# Nanobody design review: a Streptomyces CAP domain-containing protein

The nanobody covers a surface formed by an exposed strand, a neighbouring helix, nearby loops and part of a second helix on its target, a CAP domain-containing protein from Streptomyces. All structures and outcomes here come from computed predictions, not from measurements of binding.

Target sequence: MVNTERARQGCKPVTVNAKLQAAAQAHSDDMAARNYYEHDTPEGVGPGARMTAAGYHWSTWGENIYKSPKDAQTAMDGWMKSPGHRDNILNCAFKEIGVGINMSANGPWWTQDFGAAS

Starting nanobody: QLQLVESGGGLVQPGGSLRLSCEASGFVSLIAFMGWYRQAPGKQRELVAFITTKGVIHYADSVKGRFTISRDNAKNTVYLQMNSLRPEDTAIYYCAAEVRIGYTGTMYWGKGTPVTVSS

Folding the sequences together gives this model.
Amino acid sequence: MVNTERARQGCKPVTVNAKLQAAAQAHSDDMAARNYYEHDTPEGVGPGARMTAAGYHWSTWGENIYKSPKDAQTAMDGWMKSPGHRDNILNCAFKEIGVGINMSANGPWWTQDFGAAS
Amino acid sequence: QLQLVESGGGLVQPGGSLRLSCEASGFVSLIAFMGWYRQAPGKQRELVAFITTKGVIHYADSVKGRFTISRDNAKNTVYLQMNSLRPEDTAIYYCAAEVRIGYTGTMYWGKGTPVTVSS
């Protein structure tokens, strides 16, 4: 899904990185458990800090989050309609991705983490 | 343009201590966190510690209990107190800072300060 849109932009495909996946999943789980919808945790821990703590050594990162879409296509459609979220998806500098999904009743919760390794 | 200037590196015997400083100048209002990385000869650069603007701290397991990171927000300076130093702590220590705009962030690096732990 992401790589289909990136190909239309002329970007190389992103590949799954396990550390980005872990960071993205943990954030979706935390948003669900504590019922907040923000890039920063209530403590003020942002996406870059979470990716770093997960062991991902990035030079640049991007993060998209979304609450409520029931499936991946709905989440993707919403992000592509938003200029800031679309810019992350279509940023050819990113090489790696991790996606976290939490399907709790107060969700679903989606986190999409992009990175370029340093 | 953001600049990071490290100081405090040097030669020290095992068991000794050093205090590293990193002062940020330029686009300092956009910094989300600051921290330290190190790179030993022939090894990949690795995280040592970071501290966020709200004071949330993270240490690599290899330095936990021996190193302390702190931040002076008024001076945009981060410190790394390194105690009980070991030969394996020998590396070039790099200050790093995240600049965050919108939904994206970019890491900026200092030039590094060498630390040698040797008898």
């Amino acid at each position: 899904m992401v790589n289909t849109e990136r190909a239309r932009q002329g970007c190389k495909p992103v590949t799954v990185n396990a550390k980005l996946q872990a960071a993205a999943q943990a954030h979706s789980d935390d948003m669900a458990a504590r019922n907040y919808y923000e890039h920063d945790t209530p403590e003020g821990v942002g996406p870059g800090a979470r990716m770093t703590a997960a062991g991902y050594h990035w030079s640049t990162w991007g993060e998209n989050i979304y609450k409520s879409p029931k499936d991946a296509q709905t989440a993707m459609d919403g992000w592509m309609k938003s200029p800031g979220h679309r810019d992350n998806i279509l940023n050819c500098a990113f090489k790696e991705i991790g996606v976290g999904i939490n399907m709790s009743a107060n969700g679903p919760w989606w986190t999409q983490d992009f990175g370029a390794a340093s | 343009q953001l600049q990071l200037v490290e100081s405090g590196g040097g030669l020290v015997q095992p068991g000794g201590s050093l205090r590293l400083s990193c002062e940020a100048s330029g686009f300092v209002s956009l910094i989300a966190f600051m921290g330290w990385y190190r790179q030993a000869p022939g090894k990949q650069r690795e995280l040592v510690a970071f501290i966020t603007t709200k004071g949330v701290i993270h240490y690599a397991d290899s330095v936990k209990g021996r190193f302390t990171i702190s931040r002076d927000n008024a001076k945009n300076t981060v410190y790394l107190q390194m105690n009980s130093l070991r030969p394996e702590d020998t590396a070039i220590y790099y200050c790093a800072a995240e600049v965050r705009i919108g939904y994206t962030g970019t890491m900026y690096w200092g030039k590094g300060t060498p630390v040698t732990v040797s008898s």

Numbering runs sequentially along each chain, without an antibody scheme. The binder's CDR3 pairs backbone to backbone with target S59, W61 and E63, while CDR1 and CDR2 cover the target helix around A49. Each trial modifies the incumbent, the best design so far.

## 1. Y103N

Binder Y103, in CDR3, rests against target H39, G84 and H85, and its backbone hydrogen-bonds to E63 and N88. The modelled interface improves, and the replacement is kept. Asparagine gives up the G84 and H85 contacts but adds a side-chain hydrogen bond to the target's E63 backbone, which probably outweighs the lost packing.

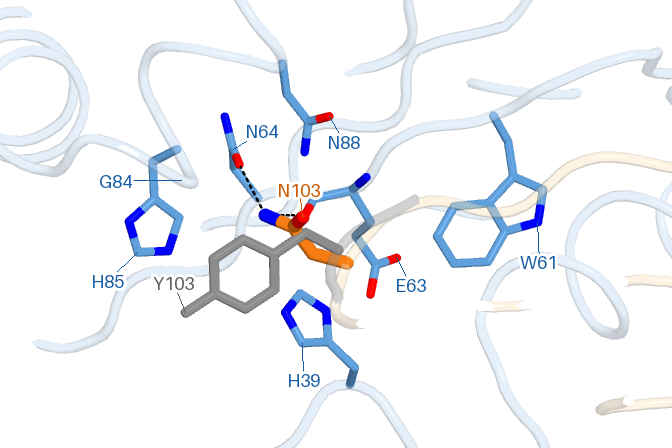
Y103N near target H39, E63 and H85, with the old side chain gray, the new one orange and target residues blue. In every panel, a dashed line is a polar contact in that particular model; the text goes by what most predictions agree on, which may be fewer bonds.

## 2. G105Y

The backbone of binder G105 hydrogen-bonds to target T60 and W61. With tyrosine, the design is expected to be a far weaker binder. No reliable binding pose emerges, plausibly because such closely paired backbones leave no room for a ring.

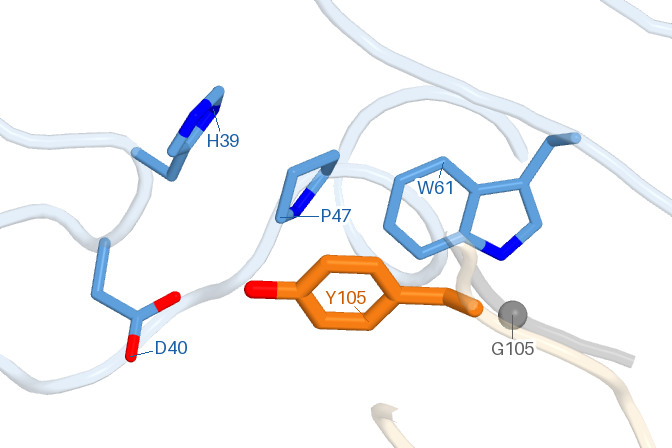
G105Y beside target H39, D40, P47 and W61.

## 3. F50W+N103L+G105L+M107I

Binder F50, in CDR2, covers target A49, T52 and A53, while binder N103, G105 and M107 pair with the strand. The modelled interface deteriorates sharply. The nanobody cannot be placed with confidence; losing glycine again is a likely cause, though the replacements are not separated.

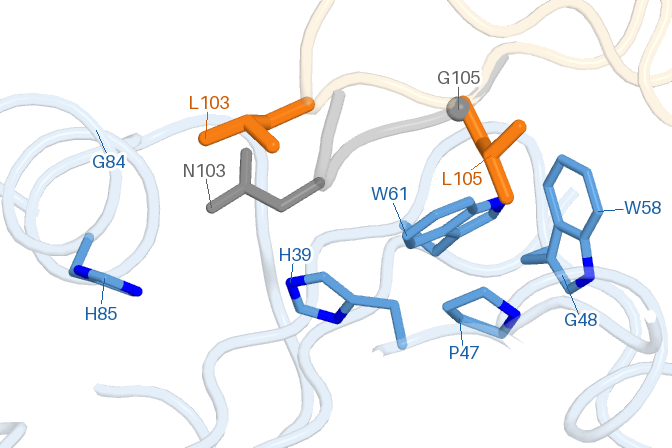
N103L and G105L laid onto the incumbent's pose near target H39, W58 and W61.

## 4. T104L

The hydroxyl of binder T104 hydrogen-bonds to the backbone of target W61. This variant is expected to be a weaker binder. Leucine reaches target F94 but cannot form that bond, and the hydrophobic contact seems insufficient compensation.

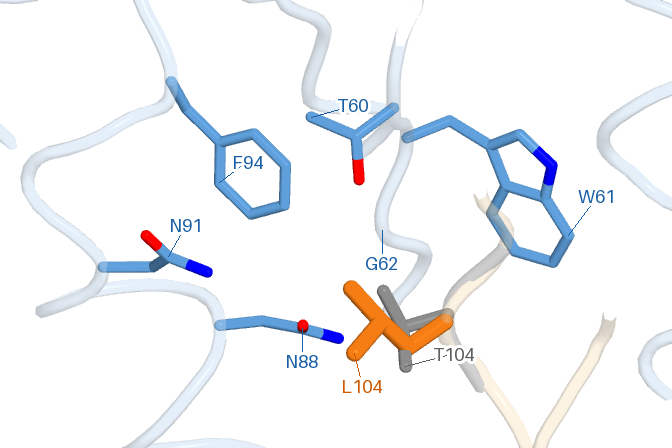
T104L near target W61 and F94.

## 5. F33W+K54R+V56F+N103S

Binder F33, in CDR1, touches target G48, A49 and W58. In CDR2, K54 grazes target E43 and G44, and V56 meets target V45; binder N103 bonds to target E63 and N88. The combination is expected to be a stronger binder and becomes the incumbent.

Binder W33 exchanges target G48 for T52, R54 settles against target G44, and F56 stays on target V45. Binder S103 keeps the backbone pairing and directs its hydroxyl to target N88. Framework Y37 also gains packing and a hydrogen bond with target H57. Larger side chains may cover this surface more fully, but none can be credited individually.

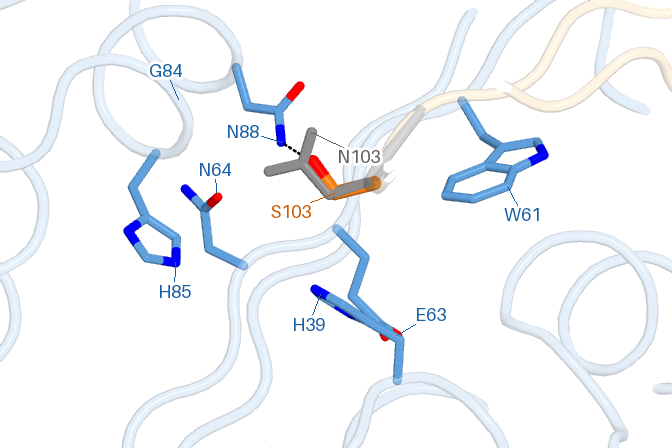
N103S near target H39, E63 and N88.

## 6. W33N+H58L+S103N+G105F

Binder W33 contacts target A49, T52 and W58, binder H58 touches target A53, and binder S103 and G105 follow the strand. A much weaker binder is expected. The pose is uncertain, so crowding at 105 and lost aromatic packing at 33 are only plausible explanations.

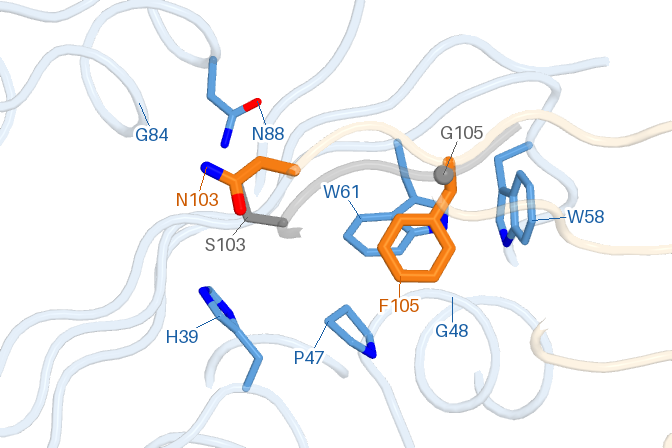
S103N and G105F laid onto the incumbent's pose near target H39, W61 and N88.

## 7. F50L+S103Y+G105Y+T106M

Binder F50 lies on the helix, S103 and G105 pair with target E63 and W61, and binder T106 skims target W58, S59 and T60. The modelled interface deteriorates severely, leaving no dependable pose. G105Y did this alone earlier and could suffice here.

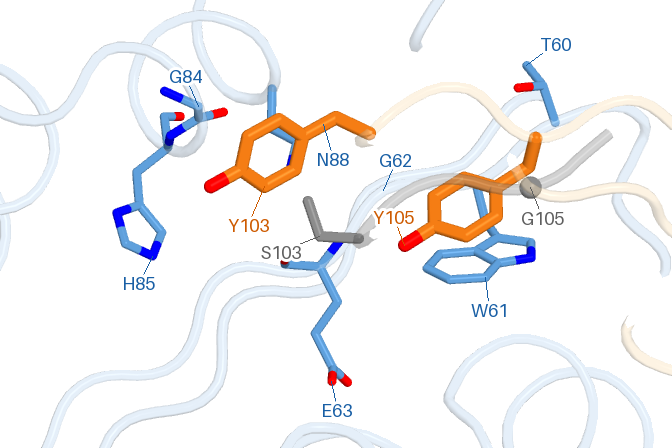
S103Y and G105Y laid onto the incumbent's pose near target W61, E63 and H85.

## 8. H58N+M107L

Binder H58, in CDR2, leans on target A53, and binder M107 lies against target W58 and S59. The result is expected to be a weaker binder. Leucine preserves methionine's contacts, whereas asparagine hardly reaches target A53. That suggests lost helix packing, although neither replacement is tested alone.

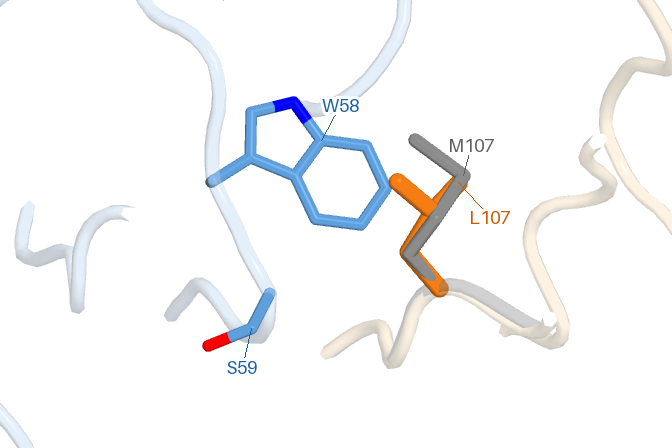
M107L beside target W58 and S59.

## 9. F50L

The ring of binder F50 spans target A49, T52 and A53. With leucine, the modelled interface deteriorates. Of these contacts only T52 remains, and binder Y37 loses its hydrogen bond to target H57. A broad ring probably covers these small helix residues better than a branched chain.

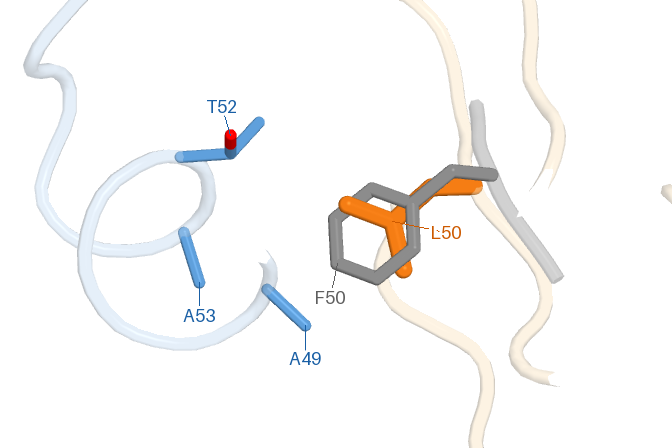
F50L against target A49, T52 and A53.

## 10. M107I

Binder M107 touches target W58 and S59 and pairs with the latter's backbone. The modelled interface is essentially unchanged, so methionine stays. Isoleucine makes the same contacts, suggesting some freedom in hydrophobic shape here.

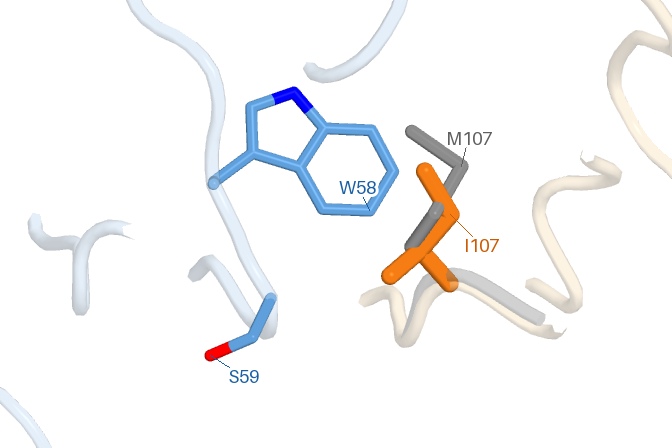
M107I beside target W58 and S59.

## 11. F50M+G105S

Binder F50 covers the helix, and G105 bonds through its backbone to target T60 and W61. This design is expected to be a far weaker binder. Methionine retains only target A49. Serine touches and hydrogen-bonds to target W61, but glycine's backbone bonds disappear. Binder W33 also loses packing with target W58, as do binder E98 and R100 with target W61. Even a small side chain may displace CDR3, though F50M could share responsibility.

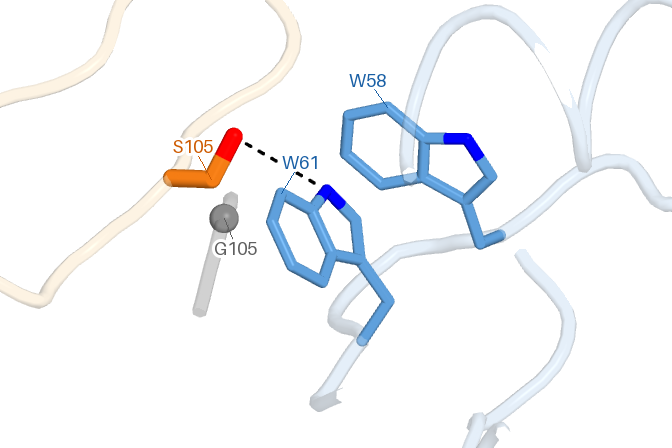
G105S near target W58 and W61.

## 12. E98D+S103N

Binder E98, in CDR3, contacts target W58 and W61 and hydrogen-bonds to the latter; binder S103 engages target H39, E63 and N88. The modelled interface improves, and both replacements carry forward. The shorter aspartate keeps the W61 bond while giving up packing on that ring. Asparagine bonds to target N64 and the E63 backbone. This richer polar network may explain the gain, but aspartate's share is unresolved.

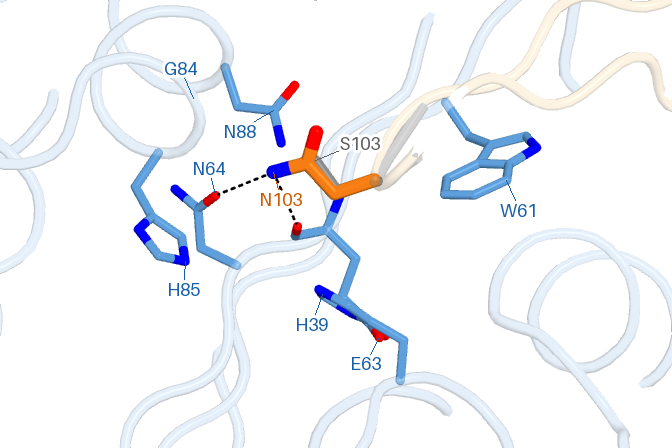
S103N near target E63, N64 and N88.

## 13. F50N+R54H+N103V+M107L

Binder F50 covers the helix, and R54 now bonds to the target's P42 backbone. Binder N103 and M107 hold the strand around target E63 and S59. A large deterioration of the modelled interface follows. Asparagine at 50 only brushes target T52, histidine loses the P42 bond, and valine cannot make side-chain hydrogen bonds; leucine preserves the contacts at 107. Binder W33 leaves target T52, and binder Y37 leaves target H57. These losses probably accumulate.

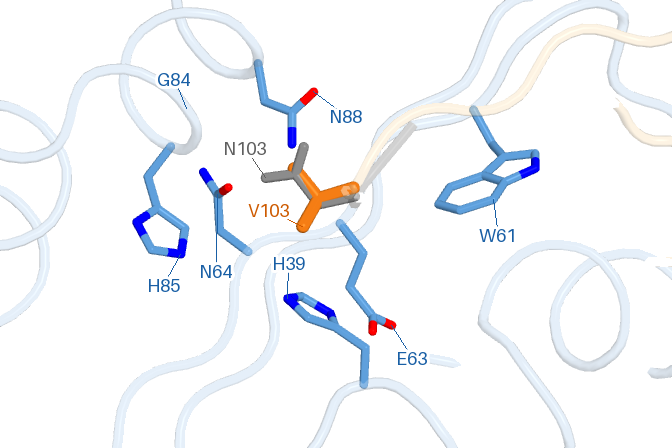
N103V near target H39, E63 and N64.

## 14. W33N

Binder W33 bridges target A49 and T52 on the helix and W58 beside it. The variant is expected to be a weaker binder. Asparagine scarcely reaches A49, while binder Y37 loses target H57 and binder F50 loses target A53. The large ring appears to help seat its neighbours too.

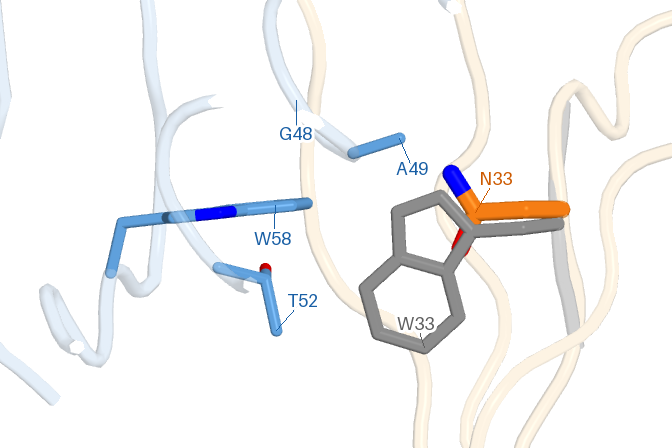
W33N near target A49, T52 and W58.

## 15. W33Y+R54K+R100T+T106N

Binder W33 sits against the helix, and R54 meets target P42 and G44. Binder R100 forms a salt bridge with target D40, and binder T106 grazes the strand. Overall, the modelled interface deteriorates.

New hydrogen bonds link binder Y33 to target T52, binder N106 to target T60, and binder N103 and T104 to target N88. However, the salt bridge disappears, along with the bond to target P42, the contacts with target H57, and T104's bond to target W61. The gains apparently fail to offset these losses, none of which is isolated.

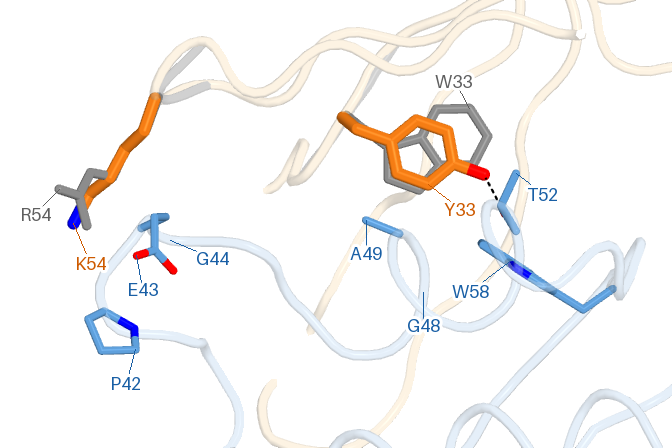
W33Y and R54K near target P42, G44, T52 and W58.

## 16. H58Y

Binder H58 rests on target A53. Predicted binding is about the same, and the incumbent keeps histidine. Tyrosine makes the same contact, so either ring seems adequate.

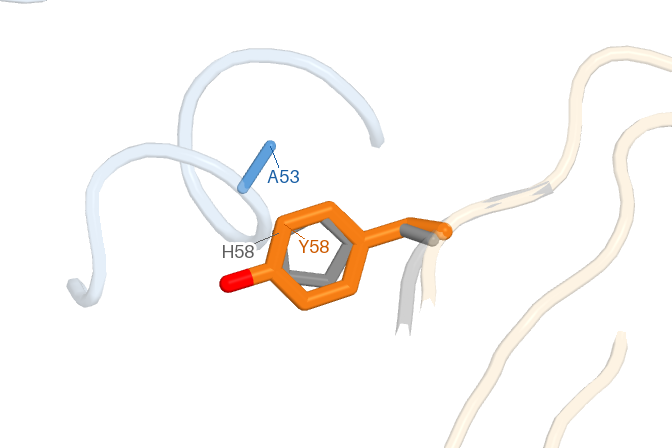
H58Y beside target A53.

## 17. W33N+D98K

Binder W33 and D98 both touch target W58, and D98 hydrogen-bonds to target W61. The design is expected to be a much weaker binder, with no trustworthy pose. Since W33N alone costs less, lysine likely adds damage: it is longer, reverses the charge and cannot accept aspartate's hydrogen bond.

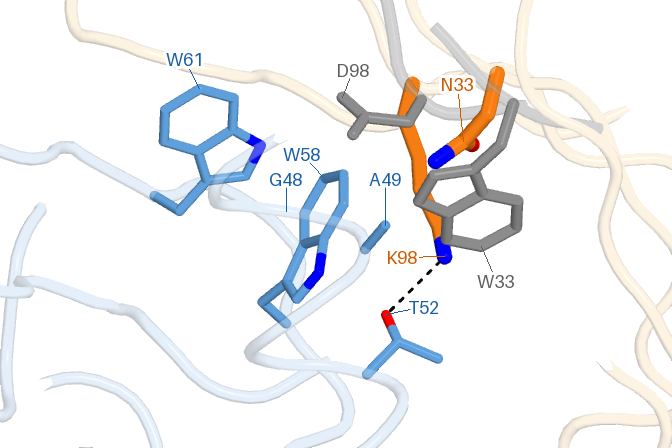
D98K and W33N near target T52, W58 and W61.

## What this target wants

The best design comes from trial 12 and carries F33W+K54R+V56F+E98D+Y103N relative to the start. It is expected to be a far stronger binder than the starting nanobody, and its interface is confidently predicted.

Final sequence: QLQLVESGGGLVQPGGSLRLSCEASGFVSLIAWMGWYRQAPGKQRELVAFITTRGFIHYADSVKGRFTISRDNAKNTVYLQMNSLRPEDTAIYYCAADVRIGNTGTMYWGKGTPVTVSS

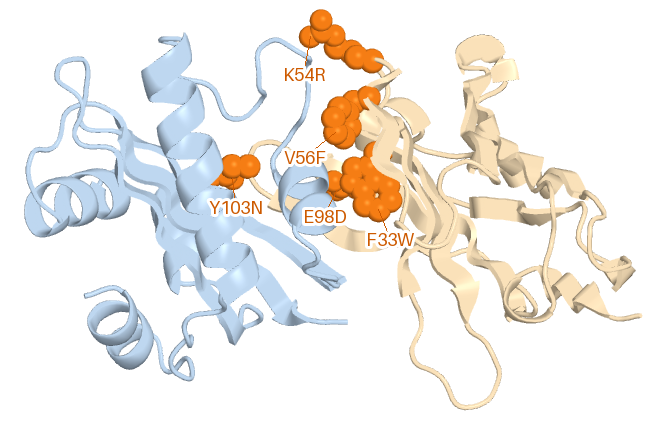
The final complex, with the target pale blue, the binder pale orange and side chains that differ from the start as orange spheres.

Along the target strand, the predictions favor close backbone pairing through binder positions 103, 105 and 107. Glycine is preferred at 105, where every variant carrying a side chain fares far worse, although only tyrosine is tested alone. Around it, they favor hydrogen-bonding asparagine at 103 and threonine at 104, with methionine or isoleucine at 107. An acidic residue at 98 facing target W61 and arginine at 100 facing target D40 also look useful, on evidence from combined replacements.

Over the target helix, the predictions favor broad rings: tryptophan at binder position 33, phenylalanine at 50, and histidine or tyrosine at 58. Binder R54 and F56 cover the adjacent loop, and framework Y37 meets target H57, with their individual value untested. The modelled results argue against adding bulk at 105, shrinking the aromatics at 33 or 50, or trading CDR3 hydrogen bonds for hydrophobic contact.